Student: The target is a bacterial SnoaL-like domain-containing protein, with this sequence: MPNPESDRIAIRALIENWALWRDAGDWERFATVWHPVDGWMSATWFQGPAAEFIEQSRRGFDAGVSILHFLGGHTADVVGDRAVAQTKMTISQRASVDGVEVDVTCTGRFYDFLGRHGDSWTIVRRQPIYEKDRLDVVDPSTTLELDADLLRRFPTGYRHLGYLQTKAGFTVKPGLPGLKGEAVERLYQEGEKWLAGSQTAGDPR

The starting binder is this nanobody: QVQLVESGGALVQPGGSLRLSCAASGFTVSEYTPRWYRQAPGKEREWVAGMIYKKDFTSYEDSVKGRFTISRDDARNTVYLQMNSLKPEDTAVYYCNVVDNDQYWGQGTQVTVSS

Here is the predicted structure of the unmutated complex.
């Protein structure tokens, strides 16, 4: 049916829909981007099945959690019924830290494992790659002192995002992939195996 | 009309070698991405090896890496799995699979590693 160019267009549309539907709180449509059985999300604050990620995201959204995604350049490798895509992205999260409103901006890539379900592409696993971030106070007339020991718990790629989320009461996973190093190299190898036919199953992804 | 036929499965002693063949008829195998899977009794089918970007890259399940080699002979329209240093754990029915927009499976060939 579709050729590789048509598949790349469909995959890009799927990934763009992910960001817009999640940021808009369109949970019904957001659910459709994920593989209904195998979907897995591996973010800073959550690792697990897509259905649980959707529910936790909905609860956060309803409670006023302010998170936006901006997408940029995109590439996809399509091999039969499987694909690996990389999409430039920025995570922008606003929250209060010690009574001060801040924005954290974290830039990196979505690294997506995709498979067909019926005639449609779906996300089987998403692993963000966190390349750099910063924290800014929203009101420039205020000041905020950061806990340097807490900042040092996280790699430079998501140091401030991890700080913000820890202060907000989330458990933040250390050792997630960044621009370089063993974690991202293992992720690239997993992507190659996926395209070659590997059965990627849950833990410990 | 379209067929994949595996051959070369046999009973072999631990440490031995086998070469599995997967001959395609009714289509051109070089237009597809070849993969090998295996299924041991009472277990789910598991991936063993695959090629991507035609012959540019090969990838292997960790337990067979360094012992098994996937290859393709486009002139003979055939995919191979060379299996060296065989272990009892390699006992399974081995299946050839080729994938593009469609996919085809062979019937399987039995490999038994036993002393």
């Amino acid at each position: 049916m579709p050729n590789p160019e048509s598949d790349r267009i469909a995959i890009r549309a799927l990934i763009e829909n992910w960001a817009l539907w999640r940021d808009a709180g369109d949970w019904e449509r957001f659910a459709t981007v994920w593989h209904p059985v195998d979907g897995w999300m591996s973010a800073t604050w959550f690792q697990g099945p897509a259905a649980e990620f959707i529910e936790q995201s909905r609860r956060g959204f309803d409670a006023g959690v302010s998170i936006l995604h901006f997408l940029g350049g995109h590439t996809a490798d399509v091999v039969g019924d499987r694909a690996v895509a990389q999409t430039k992205m920025t995570i922008s999260q606003r929250a209060s830290v010690d009574g001060v409103e801040v924005d954290v901006t974290c830039t990196g890539r979505f690294y997506d494992f995709l498979g067909r379900h019926g005639d449609s592409w779906t996300i089987v696993r998403r692993q963000p790659i966190y390349e750099k971030d910063r924290l800014d106070v929203v009101d420039p007339s205020t000041t905020l002192e950061l806990d340097a020991d807490l900042l040092r718990r996280f790699p430079t790629g998501y140091r401030h995002l991890g700080y913000l989320q820890t202060k907000a009461g989330f458990t933040v996973k250390p050792g997630l992939p960044g621009l370089k190093g063993e974690a991202v190299e293992r992720l690239y190898q997993e992507g190659e195996k996926w395209l070659a036919g590997s059965q990627t199953a849950g833990d410990p992804r | 009309q379209v067929q994949l036929v595996e051959s070369g499965g046999a009973l072999v002693q631990p440490g031995g070698s086998l070469r599995l063949s997967c001959a395609a008829s009714g289509f051109t195998v070089s237009e597809y991405t070849p993969r090998w899977y295996r299924q041991a009794p009472g277990k789910e089918r598991e991936w063993v090896a695959g090629m991507i970007y035609k012959k540019d890259f090969t990838s292997y399940e960790d337990s067979v890496k360094g012992r098994f080699t996937i290859s393709r002979d486009d002139a003979r329209n055939t995919v191979y799995l060379q299996m060296n240093s065989l272990k009892p754990e390699d006992t399974a029915v081995y299946y050839c699979n080729v994938v593009d927009n469609d996919q085809y499976w062979g019937q399987g060939t039995q490999v038994t590693v036993s002393s």

Where do they meet?

Tutor: The site combines the target's strand and loop residues Asp77 to Arg82 with a helix end and loop from Glu192 to Gln199. Its N-terminus and Arg116 lie nearby. Numbering is sequential along each chain, with no antibody scheme.

The binder's Thr33 and Ile52 rest against target Val79, and its Arg35 pairs with target Asp81. From the framework, Trp47 covers target Lys193 and Ala196 to Ser198. All structures and effects here come from computer prediction, and none has been confirmed by experiment.

Student: With that design as the template, what does Gly50→Val do?

Tutor: It causes a large predicted loss. Gly50, in CDR2, only grazes target Ala196, and with valine the model finds no reliable pose. There may be no room for a branched side chain here.

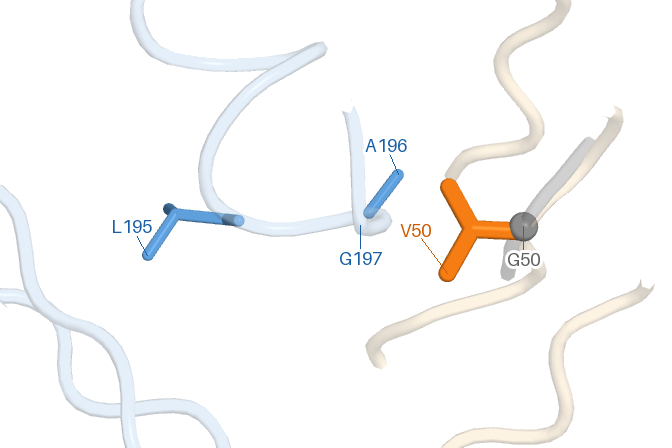
Gly50→Val laid onto the template's pose, with the old residue gray, the new one orange, and target Leu195, Ala196 and Gly197 blue. Only one of the repeated predictions is pictured each time, with dashes for its possible hydrogen bonds; the text counts only contacts that most of the models share.

Student: What about Arg35→Trp with Asp100→Ser?

Tutor: Predicted affinity falls sharply. In the template, Arg35 of CDR1 forms a salt bridge with target Asp81 and lies against Ala196 and Gly197, while Asp100 of CDR3 just brushes target Gly80 and Asp81. The mutant cannot be placed with confidence. Trading a paired charge for a bulky ring is a plausible cause, but the two mutations cannot be separated.

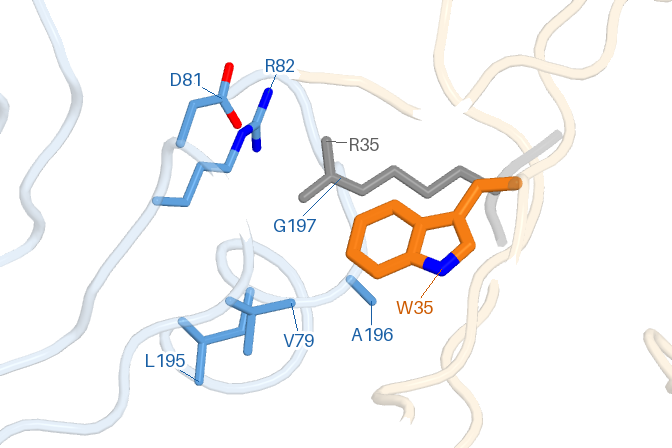
Arg35→Trp laid onto the template's pose, near target Asp81, Arg82, Ala196 and Gly197.

Student: And Tyr53→Pro with Asn101→Arg?

Tutor: This mutant is a better predicted binder and becomes the template. Asn101, in CDR3, only skims the target's N-terminus and Arg116. Arginine reaches farther, lying against target Pro2 and forming a salt bridge with Asp7, despite the like charge of Arg116 nearby. In CDR2, Tyr53 hardly meets target Asp77, and proline makes no lasting contact. The binder's Trp47 also gains a backbone hydrogen bond to target Gln199. The new charge pair is an appealing explanation, though the proline may contribute.

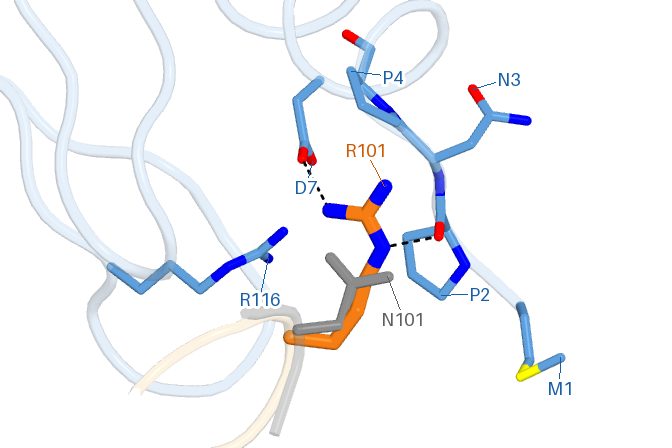
Asn101→Arg beside target Pro2, Asp7 and Arg116.

Student: How does Arg101→Ser compare with that template?

Tutor: Computed binding goes down. Serine is short and neutral, so it loses the bridge to target Asp7 and only brushes Pro2 and Pro4. The binder's Phe57 picks up contact with target Lys193, apparently too little to compensate.

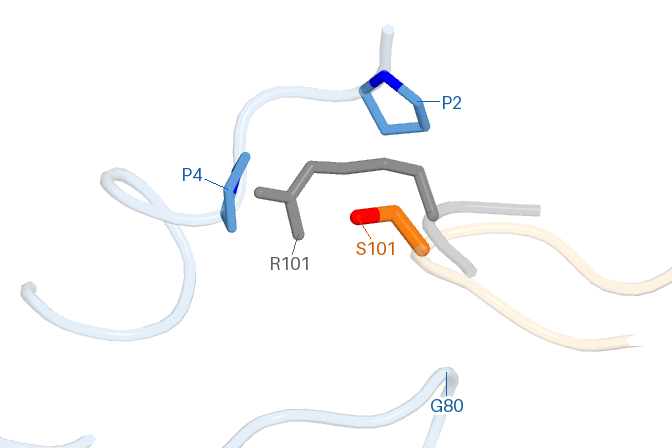
Arg101→Ser with the template laid onto the mutant's pose, near target Pro2, Pro4 and Gly80.

Student: What about a longer side chain, Arg101→Met?

Tutor: That gives a large predicted loss. Methionine finds no stable contact with the target. Elsewhere, the binder's Arg35 loses its bridge to target Asp81, and its Val99 leaves target Gly80. Length without charge seems insufficient at position 101.

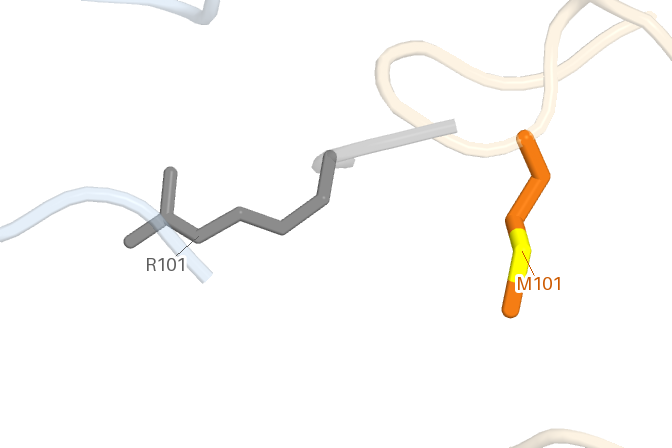
Arg101→Met with the template laid onto the mutant's pose, and no target residue close enough to draw.

Student: What happens with Ile52→Pro?

Tutor: The mutant is far less likely to bind, by the model. Ile52, in CDR2, sits on a hydrophobic patch of target Val79, Leu195 and Ala196, of which proline reaches only Ala196. The salt bridges from binder Arg35 and Lys55 to target Asp81 and Asp77 also disappear, as does binder Val99's contact with target Gly80. Proline may both cover less surface and distort the loop.

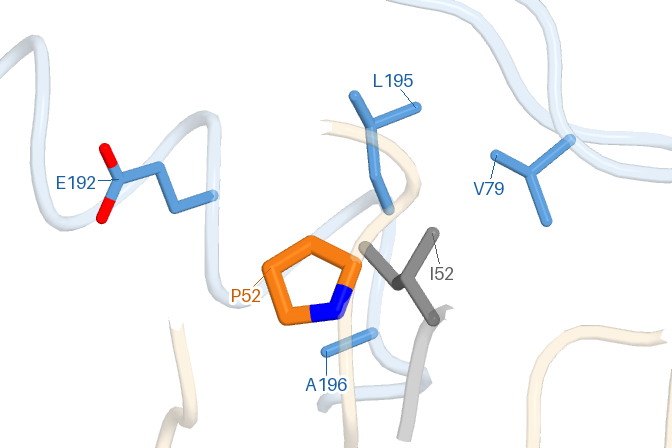
Ile52→Pro near target Val79, Leu195 and Ala196.

Student: And Arg35→Lys together with Ser59→Pro?

Tutor: Computed binding drops steeply, and no convincing pose emerges. In this template, Arg35 both pairs with target Asp81 and hydrogen-bonds to the backbone of Leu195. Lysine keeps the charge but lacks the broad guanidinium group that can serve several partners. However, Ser59 of CDR2, which lightly touches target Lys193 and Ala196, could matter just as much, since proline restricts the backbone.

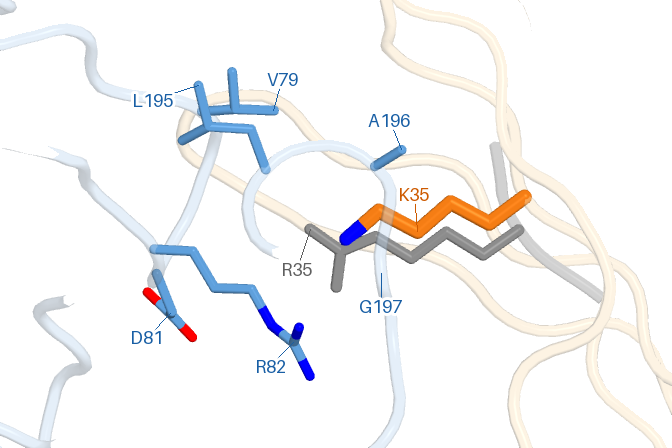
Arg35→Lys among target Asp81, Arg82, Leu195 and Ala196.

Student: What does Arg101→Gly do?

Tutor: It makes a poorer predicted binder. With no side chain, the residue only grazes target Pro2 and Gly80 and cannot pair with Asp7. The bridge from binder Arg35 to target Asp81 goes too. Serine, methionine and glycine all fall short of arginine, which suggests that its charge matters, though the contacts do not clearly explain why methionine fares worst.

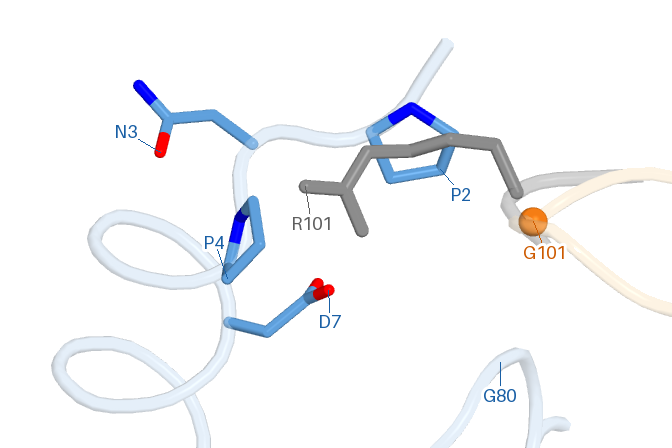
Arg101→Gly near target Pro2, Asp7 and Gly80.

Student: How does Thr33→Leu fare?

Tutor: Predicted affinity rises, and this mutant becomes the template. Both side chains at this CDR1 position lie against target Val79, but the larger, nonpolar leucine probably suits it better. CDR3 contacts shift as well: Asp100 gains a backbone-to-backbone hydrogen bond with target Asp81, Arg101 settles against target Arg116, and Val99 gives up target Gly80.

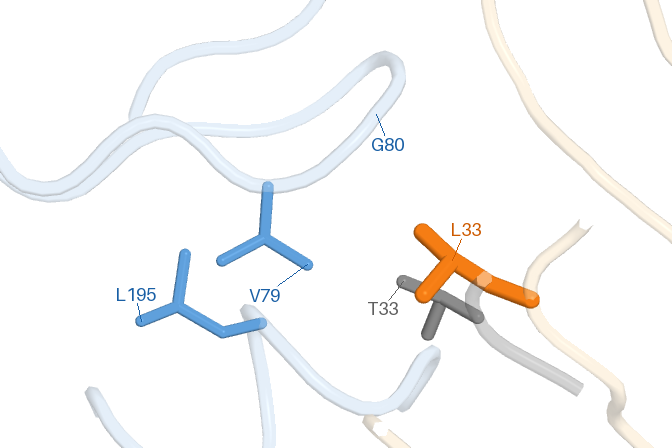
Thr33→Leu beside target Val79, Gly80 and Leu195.

Student: What about Ile52→Val?

Tutor: The predicted loss is large. Valine, one carbon shorter, keeps target Val79 and Ala196 but no longer reaches Leu195. The binder's Val99 also loses contact with target Asp81, while its Lys55 gains packing against target Asp77. Both proline and valine miss Leu195, so reaching that residue seems to be an important part of isoleucine's role.

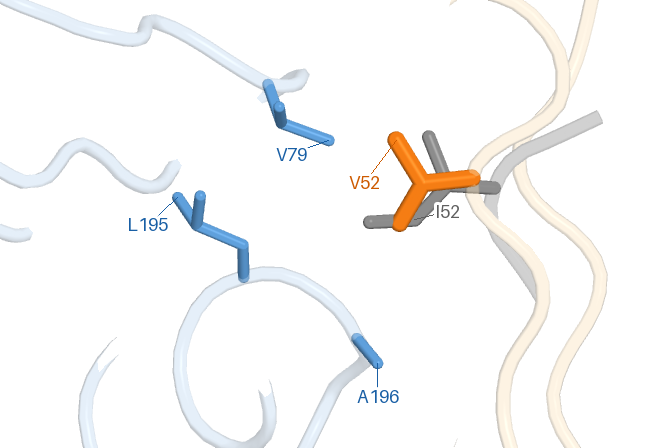
Ile52→Val facing target Val79, Leu195 and Ala196.

Student: And Lys55→Arg?

Tutor: That brings a predicted gain and is carried into the template. Either residue forms a salt bridge from CDR2 to target Asp77, and the only other difference is that binder Ile52 loses contact with target Ala196. The contacts therefore do not explain the gain, although arginine may meet the carboxylate with better hydrogen-bond geometry.

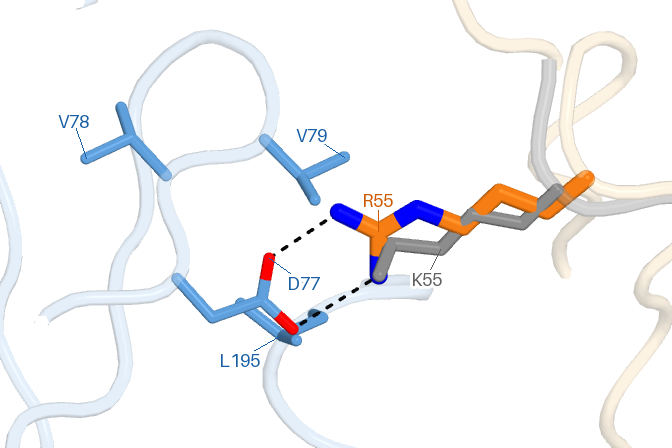
Lys55→Arg near target Asp77, Val78 and Val79.

Student: What follows from Arg55→Gln?

Tutor: Predicted affinity falls a long way. Glutamine can make hydrogen bonds but has no charge to pair with target Asp77, and the model no longer settles on a binding pose. That salt bridge may help anchor the nanobody.

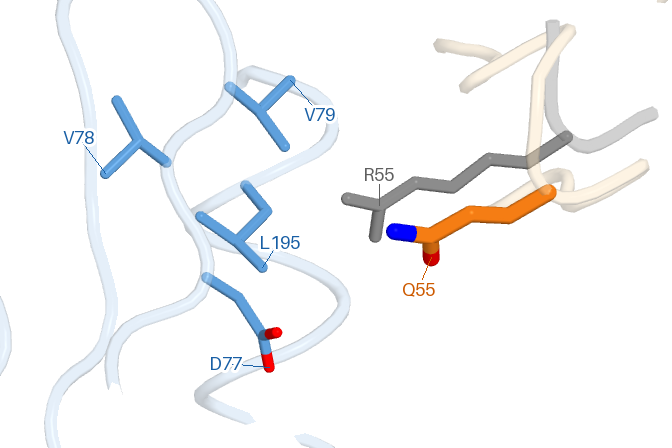
Arg55→Gln near target Asp77, Val78 and Val79.

Student: What does Phe57→Met change?

Tutor: Computed binding is essentially unchanged, and the template keeps phenylalanine. Its ring, in CDR2, rests on target Glu192, which methionine scarcely reaches. That contact seems to contribute little.

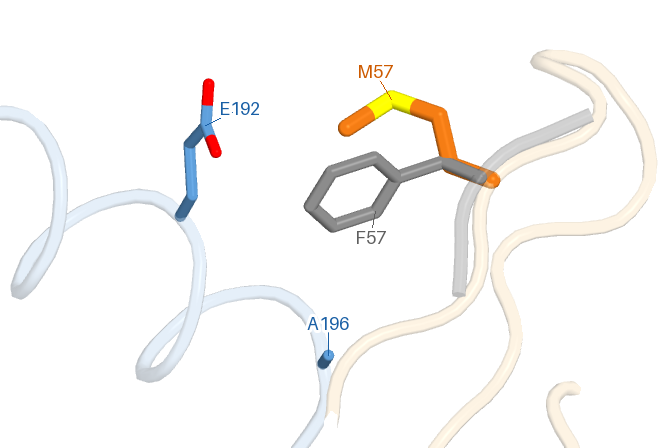
Phe57→Met beside target Glu192 and Ala196.

Student: How about Arg35→Ser with Arg101→Val?

Tutor: This is a much poorer predicted binder, with no dependable pose. The two arginines pair with target Asp81 and Asp7, and neither short, neutral replacement can form a salt bridge. The result fits a need for those charges without showing how much each accounts for.

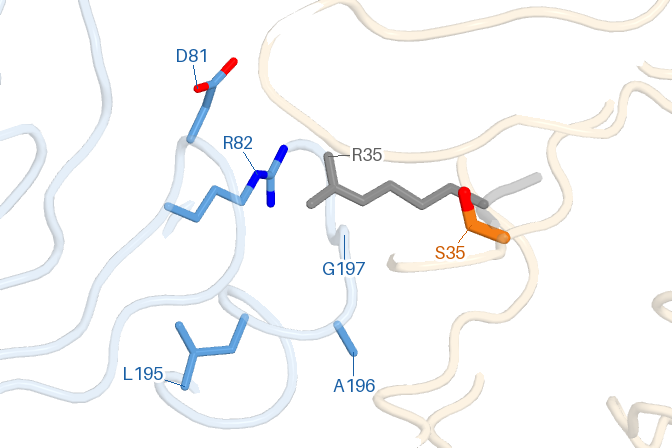
Arg35→Ser near target Asp81, Arg82, Ala196 and Gly197.

Student: And Arg55→Ser with Asp100→Ser?

Tutor: By the model, binding becomes far less likely, and the nanobody's placement is uncertain. Arg55 supplies the bridge to target Asp77, whereas Asp100 only skims target Gly80 and Asp81 in this template. The glutamine mutant points toward position 55 as the cause, but Asp100 is never mutated alone, so its role stays open.

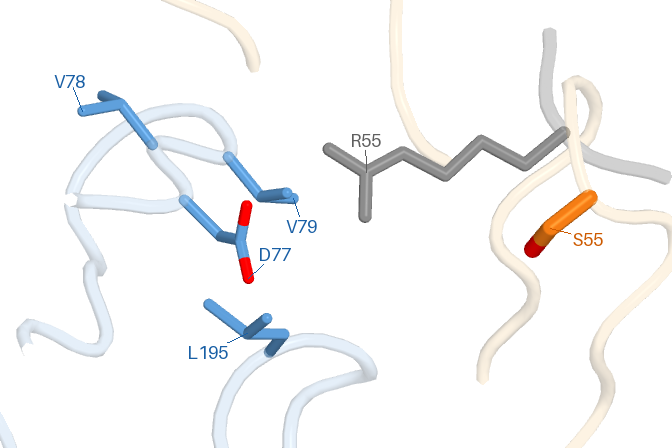
Arg55→Ser near target Asp77, Val78 and Val79.

Student: Which design comes out best overall?

Tutor: The template carrying Thr33→Leu, Tyr53→Pro, Lys55→Arg and Asn101→Arg. It is a far better predicted binder than the starting nanobody, and its interface is modelled with confidence.

Its sequence is: QVQLVESGGALVQPGGSLRLSCAASGFTVSEYLPRWYRQAPGKEREWVAGMIPKRDFTSYEDSVKGRFTISRDDARNTVYLQMNSLKPEDTAVYYCNVVDRDQYWGQGTQVTVSS

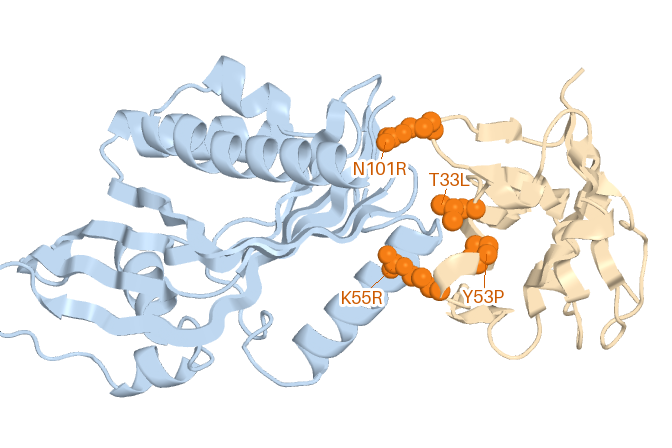
The whole final complex, with the target pale blue, the binder pale orange, and side chains that differ from the start as orange spheres.

Student: So what does this target want from a binder?

Tutor: The predictions favor long, positive side chains facing the target's aspartates: binder Arg35 for Asp81, Arg55 for Asp77 and Arg101 for Asp7. Single mutations support this at positions 55 and 101, while the case for 35 rests on contacts and double mutants.

They also favor nonpolar side chains with enough reach, with binder Leu33 on target Val79 and binder Ile52 spanning target Val79 and Leu195. Position 57 accepts either phenylalanine or methionine. In the framework, Tyr37, Arg45 and Trp47 hydrogen-bond to the target's Ala196 to Gln199 stretch, and Asp62 pairs with target Lys193, though no mutant tests these.

The predictions argue against neutral replacements for those arginines, a shorter side chain or proline at 52, and added bulk such as valine at Gly50.